The starting design was an antibody Fv directed against a bacterial VOC domain-containing protein. All structures and outcomes described here were computed, and remain predictions that no experiment has verified.

Target sequence: MQIKFSSITVIDQEQALQFYTRQLGFTKMADIPMGPYRWLTVISPEGVEGTELVLEPLGFPPSAAYQKALFDAGIPATAFITKDIQAEYKRLKEAGVVFRGEPVSMGPITAVLFEDTCGNLINLVQPPM

Starting design: VH: EVQLVESGGGLIQPGGSLRLSCVVSGFLLGKFVLSWIRQAPGKGLEWVSVIDFFGDISYADSVKGRFTISRDSSQNTLYLQMNSLRAEDTAVYYCARLMPGPQAWGQGTLVTVSS VL: DIQMTQSPSPLSASVGDRVTITCQASQDISNKVNWYQQKPGKAPKLLIHDASHLQAGVPSRFSGSGSGTDFTFTISSLQPEDIATYYCQQSYESIGTFGGGTKVEIK

Predicted structure:
């Protein structure tokens, strides 16, 4: 048994695809029409091989309510790992990504929140070396 | 609204045990760095324990082997188990959500260790 | 543990004065210093992280500087509401050591 798919809900799948590919540097992997929406996935070139992030539509009202509740409360939907948070922060900020403050350190861990423009906050984390 | 409410403080004799609780609302425990910080009456702040995003735990040297931090996501509660209490453990104990995003602190609960 | 030596303690100043508090670390900690404000009967409040970065909503009269072992916290023009004890705290280790605190009072 393997974890192949993880998911994040997005307000608009095409907008999410543009943000996750153009801004974050992820690569589109699957794009299959499924009626009014798409089976849409991206991969990170730096990530675990064969693991895909599903950009899920908000077709189920409880999911939309949950996403909004997390966002309004300042709660990240998920975390992404980086090896160099200062370089990543600079690169993403220059690319127009909206951050909630600057990278903050607590011992060997450094983290900062960014908005994915898709209804989510993402915790960008540099773990211990 | 983010809130942290400590409870379980009180008067205890040296060598005794207490369990502090920190009931949180407005956030999910596992997504944040959580900590206990204490302040002896009329004294400065002292970091006691921390649990991070990865579940890694650290303790101040003064409490190692005697105190245990834990969390129960089903009850939205952070705990501090304090064993072998000493007079120097007398303090107001704060729980705190440290990162990511803005910090949030509880109002504290007083622990008094005295014969 | 990393020792944080804070001075002065205490400090008295007049409204409008420039207030300066210093903190020395027992080893090089890069810019990994936070500054907290604590008013009587209240939990501490983070004002500045990583030596010089103000938290959202913190007045611009507060500032911080330094790197390595020597750090400075400044209130450019002391206001009555700034009466508090101020602490530096190293964020270099998982358990962050506090300085001894500086109680700021109005003359």
């Amino acid at each position: 048994m393997q974890i192949k798919f993880s998911s994040i809900t997005v307000i608009d799948q095409e907008q999410a695809l543009q943000f996750y590919t153009r801004q974050l540097g992820f690569t589109k992997m699957a794009d299959i029409p499924m009626g009014p929406y798409r089976w849409l996935t991206v991969i990170s070139p730096e990530g675990v091989e064969g693991t895909e992030l599903v950009l899920e539509p908000l077709g189920f009202p409880p999911s939309a309510a949950y996403q909004k509740a997390l966002f309004d409360a300042g709660i990240p939907a998920t975390a992404f790992i980086t090896k160099d948070i200062q370089a990543e922060y600079k690169r993403l900020k220059e690319a127009g990504v909206v951050f909630r403050g600057e990278p903050v350190s607590m011992g060997p861990i450094t983290a900062v929140l960014f908005e994915d423009t898709c209804g989510n906050l993402i915790n960008l984390v540099q773990p211990p070396m | 609204e983010v809130q942290l409410v400590e409870s379980g403080g009180g008067l205890i004799q040296p060598g005794g045990s207490l369990r502090l609780s920190c009931v949180v609302s407005g956030f999910l425990l596992g997504k944040f760095v959580l900590s206990w910080i204490r302040q002896a009456p009329g004294k400065g702040l002292e970091w006691v324990s921390v649990i991070d995003f990865f579940g890694d735990i650290s303790y101040a040297d003064s409490v190692k082997g005697r105190f245990t931090i834990s969390r129960d996501s089903s009850q939205n509660t952070l705990y501090l188990q304090m064993n072998s209490l000493r007079a120097e453990d007398t303090a107001v104990y704060y729980c705190a959500r440290l990162m990511p995003g803005p910090q949030a602190w509880g109002q504290g609960t007083l622990v008094t260790v005295s014969s | 543990d990393i020792q944080m030596t804070q001075s002065p303690s205490p400090l008295s100043a007049s409204v409008g004065d420039r207030v300066t508090i210093t903190c020395q670390a027992s080893q090089d900690i890069s810019n990994k210093v936070n500054w907290y404000q604590q008013k009587p009967g209240k939990a501490p409040k983070l004002l500045i992280h990583d030596a010089s970065h103000l938290q959202a909503g913190v007045p611009s009269r507060f500032s911080g500087s330094g790197s390595g072992t020597d750090f400075t916290f400044t209130i450019s023009s002391l206001q009555p509401e700034d009466i508090a004890t101020y602490y530096c705290q190293q964020s270099y280790e998982s358990i962050g050591t506090f300085g001894g605190g500086t109680k700021v009072e109005i003359k």

Residues are numbered sequentially along each chain, not by an antibody convention. In the starting model, heavy-chain F27, K31 and F32 of CDR-H1 gathered around the target loop containing I75 and P76. The CDR-H2 and CDR-H3 loops covered a largely hydrophobic strand surface that included target I109, A111, L113 and V125. The light chain met target E102, V104, S105 and G107 through a more polar set of contacts. Each mutant was compared with the baseline, meaning the best design obtained up to that point.

## Mutant 1: heavy-chain positions 53 and 101

The first mutant combined heavy-chain F to Q at position 53 with G to K at position 101. F53 had rested on target I109, A111 and V125, while G101 had grazed target L113. The complex was predicted to form far less readily, and both substitutions were discarded. No reliable binding pose emerged. Placing a polar amide on a hydrophobic patch and replacing glycine with a long cation were both plausible causes, but their effects could not be separated.

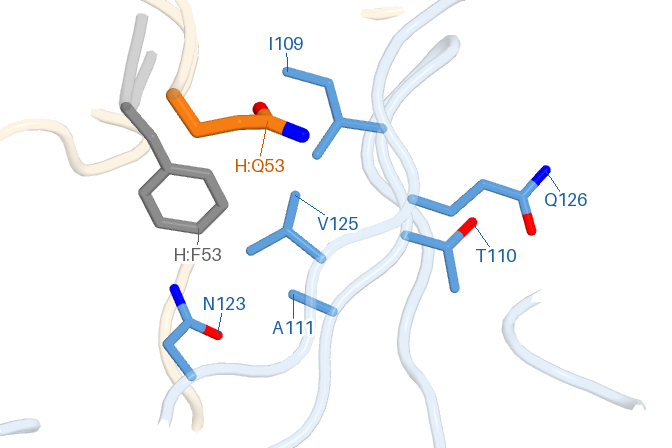
Heavy-chain F to Q at position 53, overlaid on the baseline pose near target I109, A111 and V125, with the old side chain gray, the new one orange and target residues blue. Dashes in these pictures mark polar contacts in a single prediction; a bond that most other predictions lack is treated as absent in the text.

## Mutant 2: heavy-chain position 99

Heavy-chain M99, which lay against target V104 and A111, was changed from M to F. Predicted affinity fell sharply, so methionine stayed. The mutant could not be placed on the target with confidence. Although both residues are hydrophobic, a flexible methionine can probably follow this surface in a way that a rigid ring cannot.

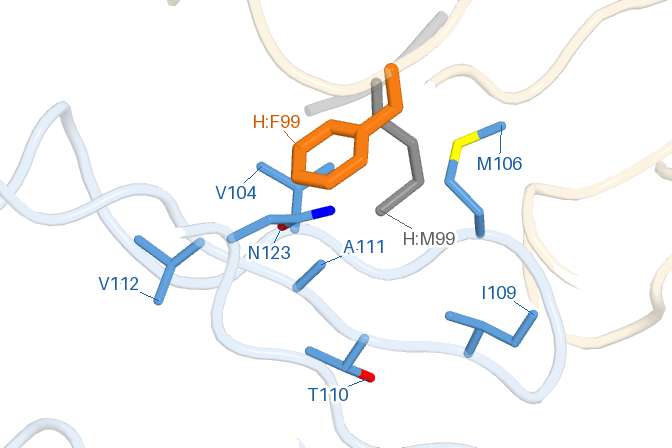
Heavy-chain M to F at position 99, with target V104, M106 and A111.

## Mutant 3: heavy-chain positions 33 and 100

Heavy-chain V to Y at position 33 was paired with P to W at position 100. V33 had contacted target M106, and P100 had contacted target L113 and N123. The variant showed a large loss in computed affinity and was set aside. It had no dependable pose. Either bulky aromatic might have crowded the interface, and removing proline might also have loosened CDR-H3.

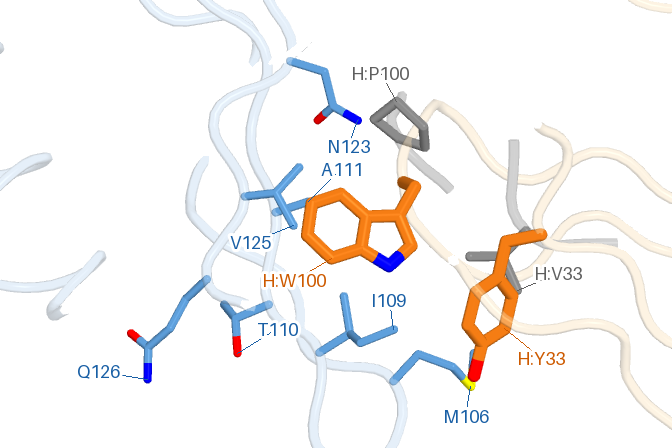
Heavy-chain P to W at position 100 and V to Y at position 33, overlaid on the baseline pose near target M106, A111 and N123.

## Mutant 4: heavy-chain position 32

Heavy-chain F32 sat against target I75 and P76. With F to I at position 32, the complex was expected to form much less readily, and the baseline was unchanged. The isoleucine kept no consistent contact with the target, and the interface shifted. Heavy-chain P100 reached target P76, and light-chain H49 and D50 gained hydrogen bonds to the target's P103 backbone and S105, respectively. Meanwhile, heavy-chain F54 left target I81 and V125, and light-chain H53 stopped packing against target E102. The shorter, branched side chain apparently could not replace the ring as a support for the target loop.

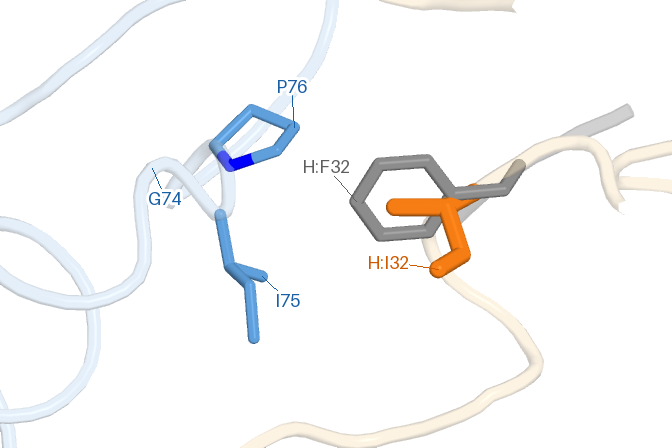
Heavy-chain F to I at position 32, with target G74, I75 and P76.

## Mutant 5: light-chain position 53

Light-chain H to R at position 53 altered a CDR-L2 residue that had leaned on target E102 and hydrogen-bonded to it. Modelled affinity rose, and this mutant became the baseline. R53 formed a salt bridge with E102. Histidine is mostly uncharged at neutral pH, so arginine's lasting positive charge and longer reach probably made it the better partner for the carboxylate.

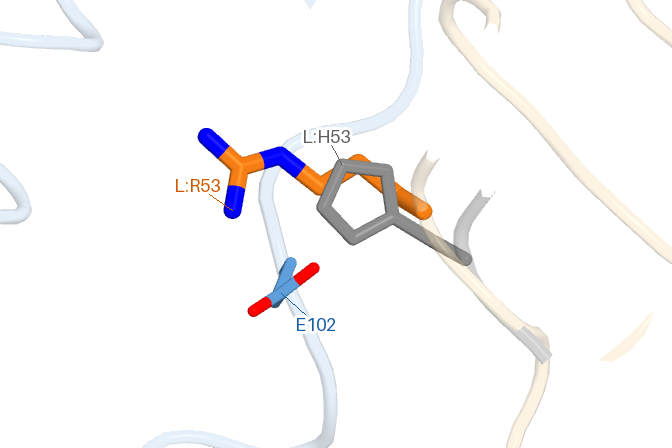
Light-chain H to R at position 53, with target E102.

## Mutant 6: heavy-chain positions 28 and 100

This mutant carried heavy-chain L to V at position 28 and P to M at position 100. L28 had touched target I75, and P100 had lain against target L113 and N123. The result was a large predicted loss in affinity, and neither substitution was kept. No convincing pose was found. Proline's constraint on the loop might have been missed, although the shorter side chain at position 28 could also have been responsible.

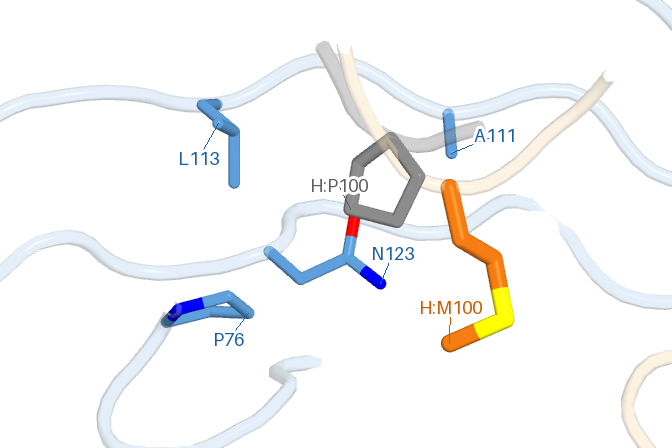
Heavy-chain P to M at position 100, overlaid on the baseline pose near target P76, L113 and N123.

## Mutant 7: heavy-chain position 28 and light-chain position 33

Heavy-chain L to I at position 28 was combined with light-chain V to L at position 33. The former site contacted target I75, whereas the latter had no regular contact with the target. The complex was predicted to form more readily, and both substitutions joined R53 in the baseline. I28 still met I75, and L33 remained out of contact, so the contacts did not explain the gain. A closer fit or better support of the binder's loops was possible, but neither substitution could be credited alone.

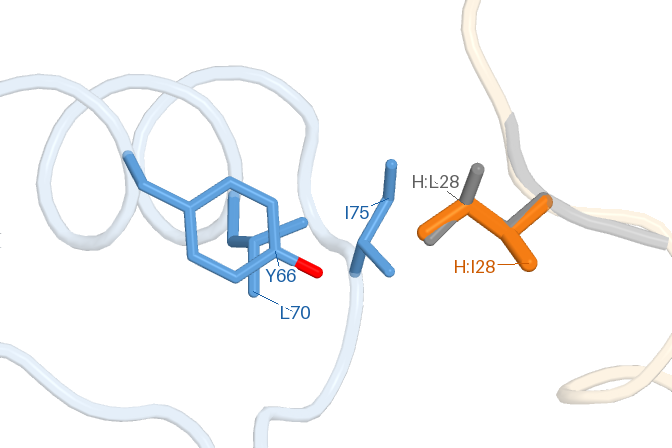
Heavy-chain L to I at position 28, with target Y66, L70 and I75.

## Mutant 8: light-chain position 50

Light-chain D50, in only faint contact with target P103 and S105, was changed from D to L. Computed affinity went down, and aspartate was retained. The leucine merely brushed target Q86, P103 and S105, and neighboring light-chain H49 lost its contact with target E102. A hydrophobic side chain seemed poorly suited to this polar edge, where it buried little surface and could not accept hydrogen bonds.

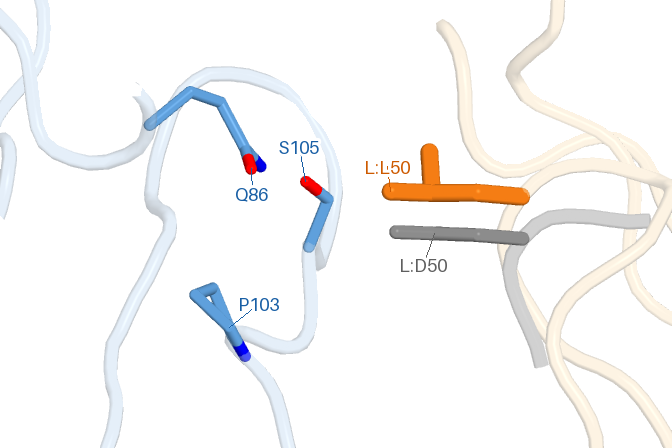
Light-chain D to L at position 50, with target Q86, P103 and S105.

## Mutant 9: heavy-chain position 54

Heavy-chain F to W at position 54 enlarged a ring that had covered target I81, I109, V125 and P127. The variant showed a loss in predicted affinity and was not carried forward. W54 kept I109, V125 and P127 and reached target P128, but gave up I81. The larger indole probably sat further toward the target's terminal loop and fitted the hydrophobic patch less well.

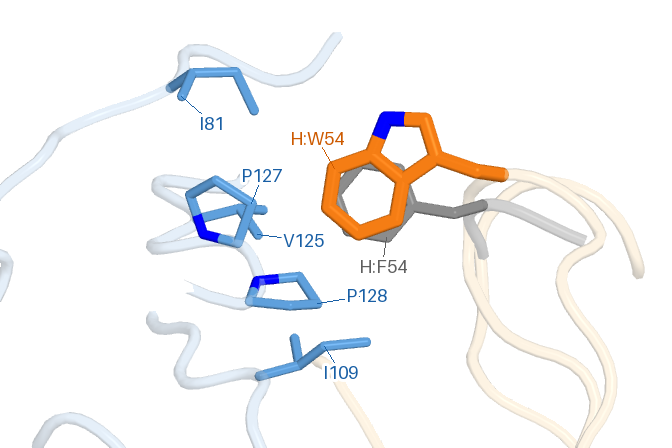
Heavy-chain F to W at position 54, with target I81, I109, V125, P127 and P128.

## Mutant 10: heavy-chain position 27

Heavy-chain F27 contacted target I75. After F to H at position 27, the complex was expected to form about as readily as before, and the baseline kept phenylalanine. H27 preserved the contact with I75, suggesting that a smaller, more polar ring was sufficient here.

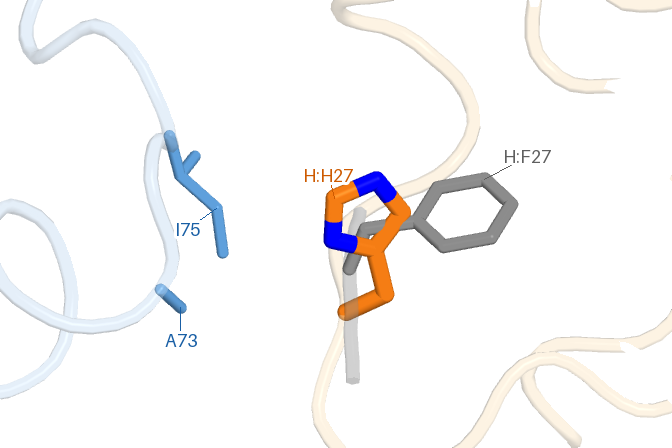
Heavy-chain F to H at position 27, with target A73 and I75.

## Mutant 11: heavy-chain position 32

Heavy-chain F to V at position 32 again replaced the ring adjoining target I75 and P76. Modelled affinity dropped steeply, and the substitution was rejected. The mutant adopted no trustworthy pose. Together with the isoleucine result, this suggested that hydrophobicity alone was insufficient and that the site needed the reach or flat face of phenylalanine.

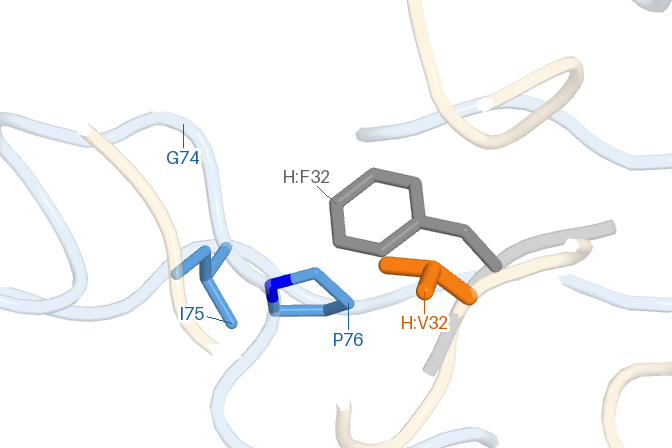
Heavy-chain F to V at position 32, with target G74, I75 and P76.

## Mutant 12: heavy-chain position 101

Heavy-chain G101, which only skimmed target L113, was changed from G to R. This variant gave a large loss in computed affinity, so glycine remained. Its placement on the target was uncertain. There was probably no room for a long, charged side chain, or else CDR-H3 needed glycine's backbone freedom. Either reading also fitted the lysine in the first mutant.

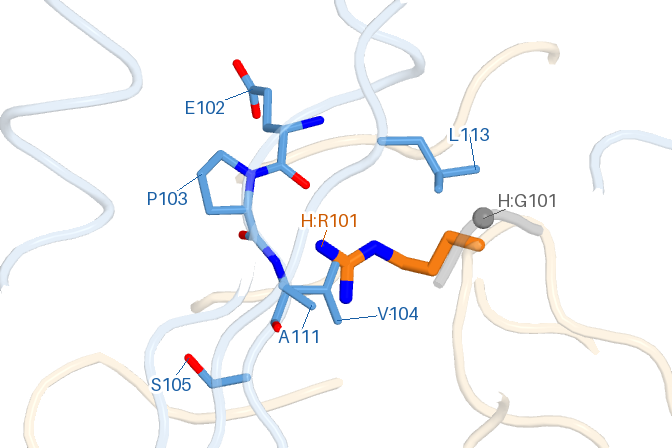
Heavy-chain G to R at position 101, overlaid on the baseline pose near target E102, V104 and L113.

## Mutant 13: heavy-chain position 26

Heavy-chain G to D at position 26 affected a residue at the fringe of the interface, in marginal contact with target A73 and I75. The complex was predicted to form more readily, and D26 entered the baseline. The aspartate's own contacts were just as marginal, but light-chain D50 gained a hydrogen bond to target S105. Any benefit was probably indirect, perhaps through the conformation of CDR-H1, since nothing local accounted for it.

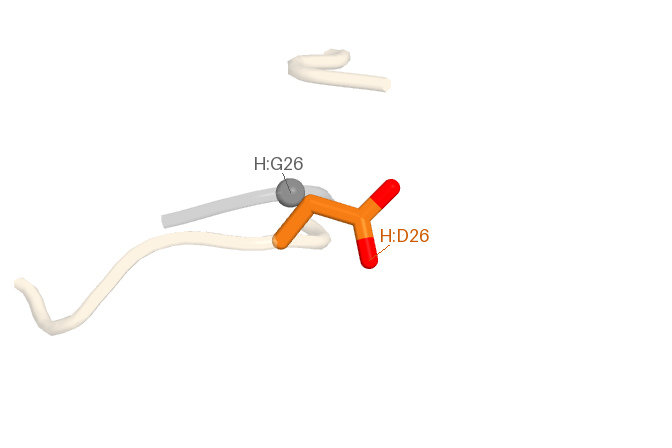
Heavy-chain G to D at position 26, with no target residue near enough to be drawn.

## Mutant 14: light-chain position 91

Light-chain S91 formed a backbone-to-backbone hydrogen bond with target G107. With S to H at position 91, predicted affinity declined, and serine was kept. H91 preserved that bond and pressed against target S105, while light-chain R53 gained a hydrogen bond to target Q86. However, light-chain K32 no longer packed against S105, light-chain D50 lost its hydrogen bond to that serine, and light-chain H49 withdrew from target E102. The added ring appeared to displace better partners around S105.

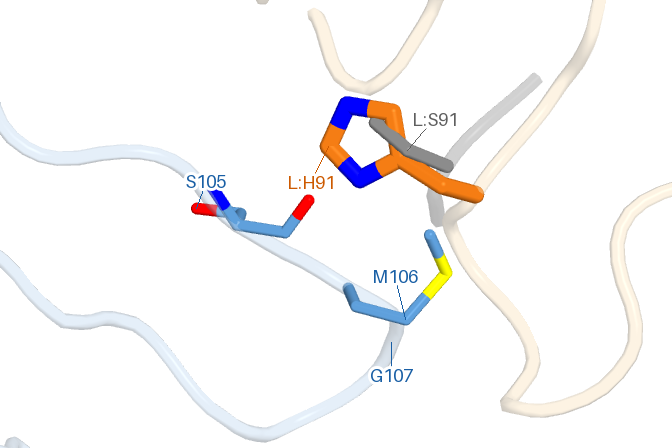
Light-chain S to H at position 91, with target S105, M106 and G107.

## Mutant 15: light-chain position 52

Light-chain S to T at position 52 changed a residue with no persistent target contact. The variant showed essentially no change in modelled affinity and was not adopted. Threonine likewise stayed clear of the target, which probably left its extra methyl group with little to affect.

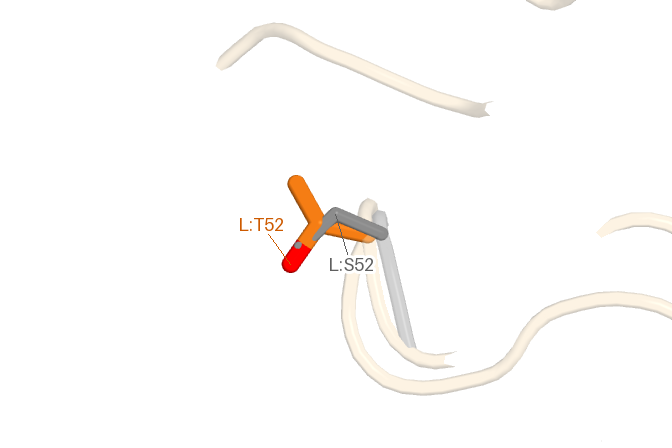
Light-chain S to T at position 52, with no target residue within drawing range.

## Mutant 16: heavy-chain position 31

Heavy-chain K31 lay along target I75 and P76 and hydrogen-bonded to the backbone of target P76 and A77. With K to I at position 31, the complex was expected to form far less readily, and lysine was retained. I31 touched only P76, and the hydrogen bonds were gone. Lysine probably suited this loop because it combines a long aliphatic stem with an amine that can donate to backbone carbonyls.

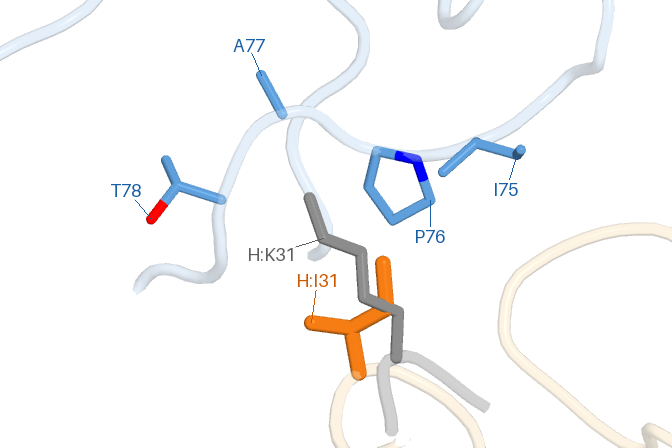
Heavy-chain K to I at position 31, with target I75, P76, A77 and T78.

## Mutant 17: heavy-chain positions 32 and 100

Heavy-chain F to L at position 32 was combined with P to E at position 100. F32 had supported target I75 and P76, and P100 had met target L113 and N123. Computed affinity fell a long way, and the baseline stood. No credible pose was obtained. Losing the ring was consistent with the earlier results at position 32, but placing a carboxylate beside L113 might have been costly as well.

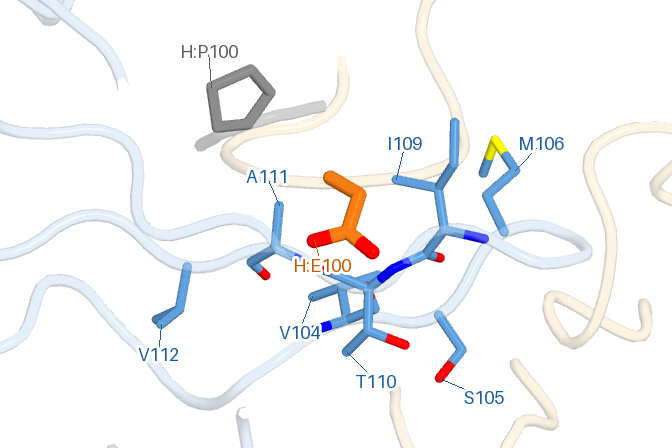
Heavy-chain P to E at position 100, overlaid on the baseline pose near target V104, M106 and A111.

## The resulting design

The best design was mutant 13, which carried heavy-chain D26 and I28 with light-chain L33 and R53. It was predicted to bind far better than the starting design, and its interface was modelled with confidence.

Final design: VH: EVQLVESGGGLIQPGGSLRLSCVVSDFILGKFVLSWIRQAPGKGLEWVSVIDFFGDISYADSVKGRFTISRDSSQNTLYLQMNSLRAEDTAVYYCARLMPGPQAWGQGTLVTVSS VL: DIQMTQSPSPLSASVGDRVTITCQASQDISNKLNWYQQKPGKAPKLLIHDASRLQAGVPSRFSGSGSGTDFTFTISSLQPEDIATYYCQQSYESIGTFGGGTKVEIK

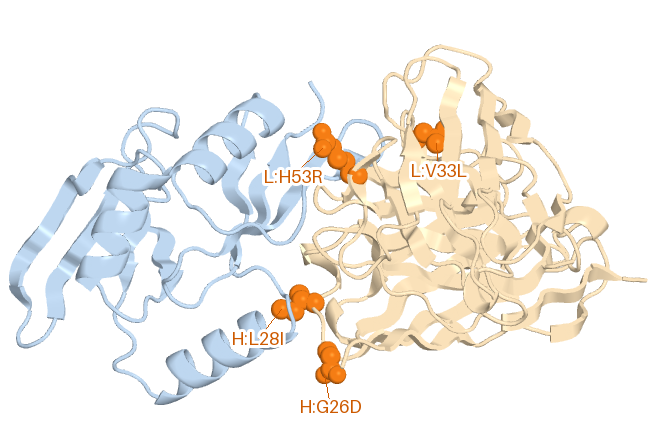
The whole final complex, with the target pale blue, the binder pale orange and side chains that differ from the start shown as orange spheres.

Around the target's I75 to A77 loop, the predictions favored phenylalanine at heavy-chain position 32 and a long hydrogen-bond donor such as lysine at 31. Shorter aliphatic residues fared badly at both, whereas position 27 accepted either ring tested. Heavy-chain I28 and light-chain L33 were favored as a pair, and heavy-chain D26 helped for reasons that remained unclear.

On the target's hydrophobic strands, the predictions favored close fit over added bulk: phenylalanine rather than tryptophan at heavy-chain position 54, flexible methionine at 99 and glycine at 101. Heavy-chain V33, F53 and P100 also appeared safest left alone, although they were changed only in double mutants.

Along the target's polar edge, the predictions favored arginine at light-chain position 53 opposite E102, hydrogen-bonding K32 and D50 on the light chain around target S105, and a small residue at light-chain position 91 beside target G107. They argued against making this edge more hydrophobic, crowding S105, or placing large or charged side chains at heavy-chain positions 99 to 101.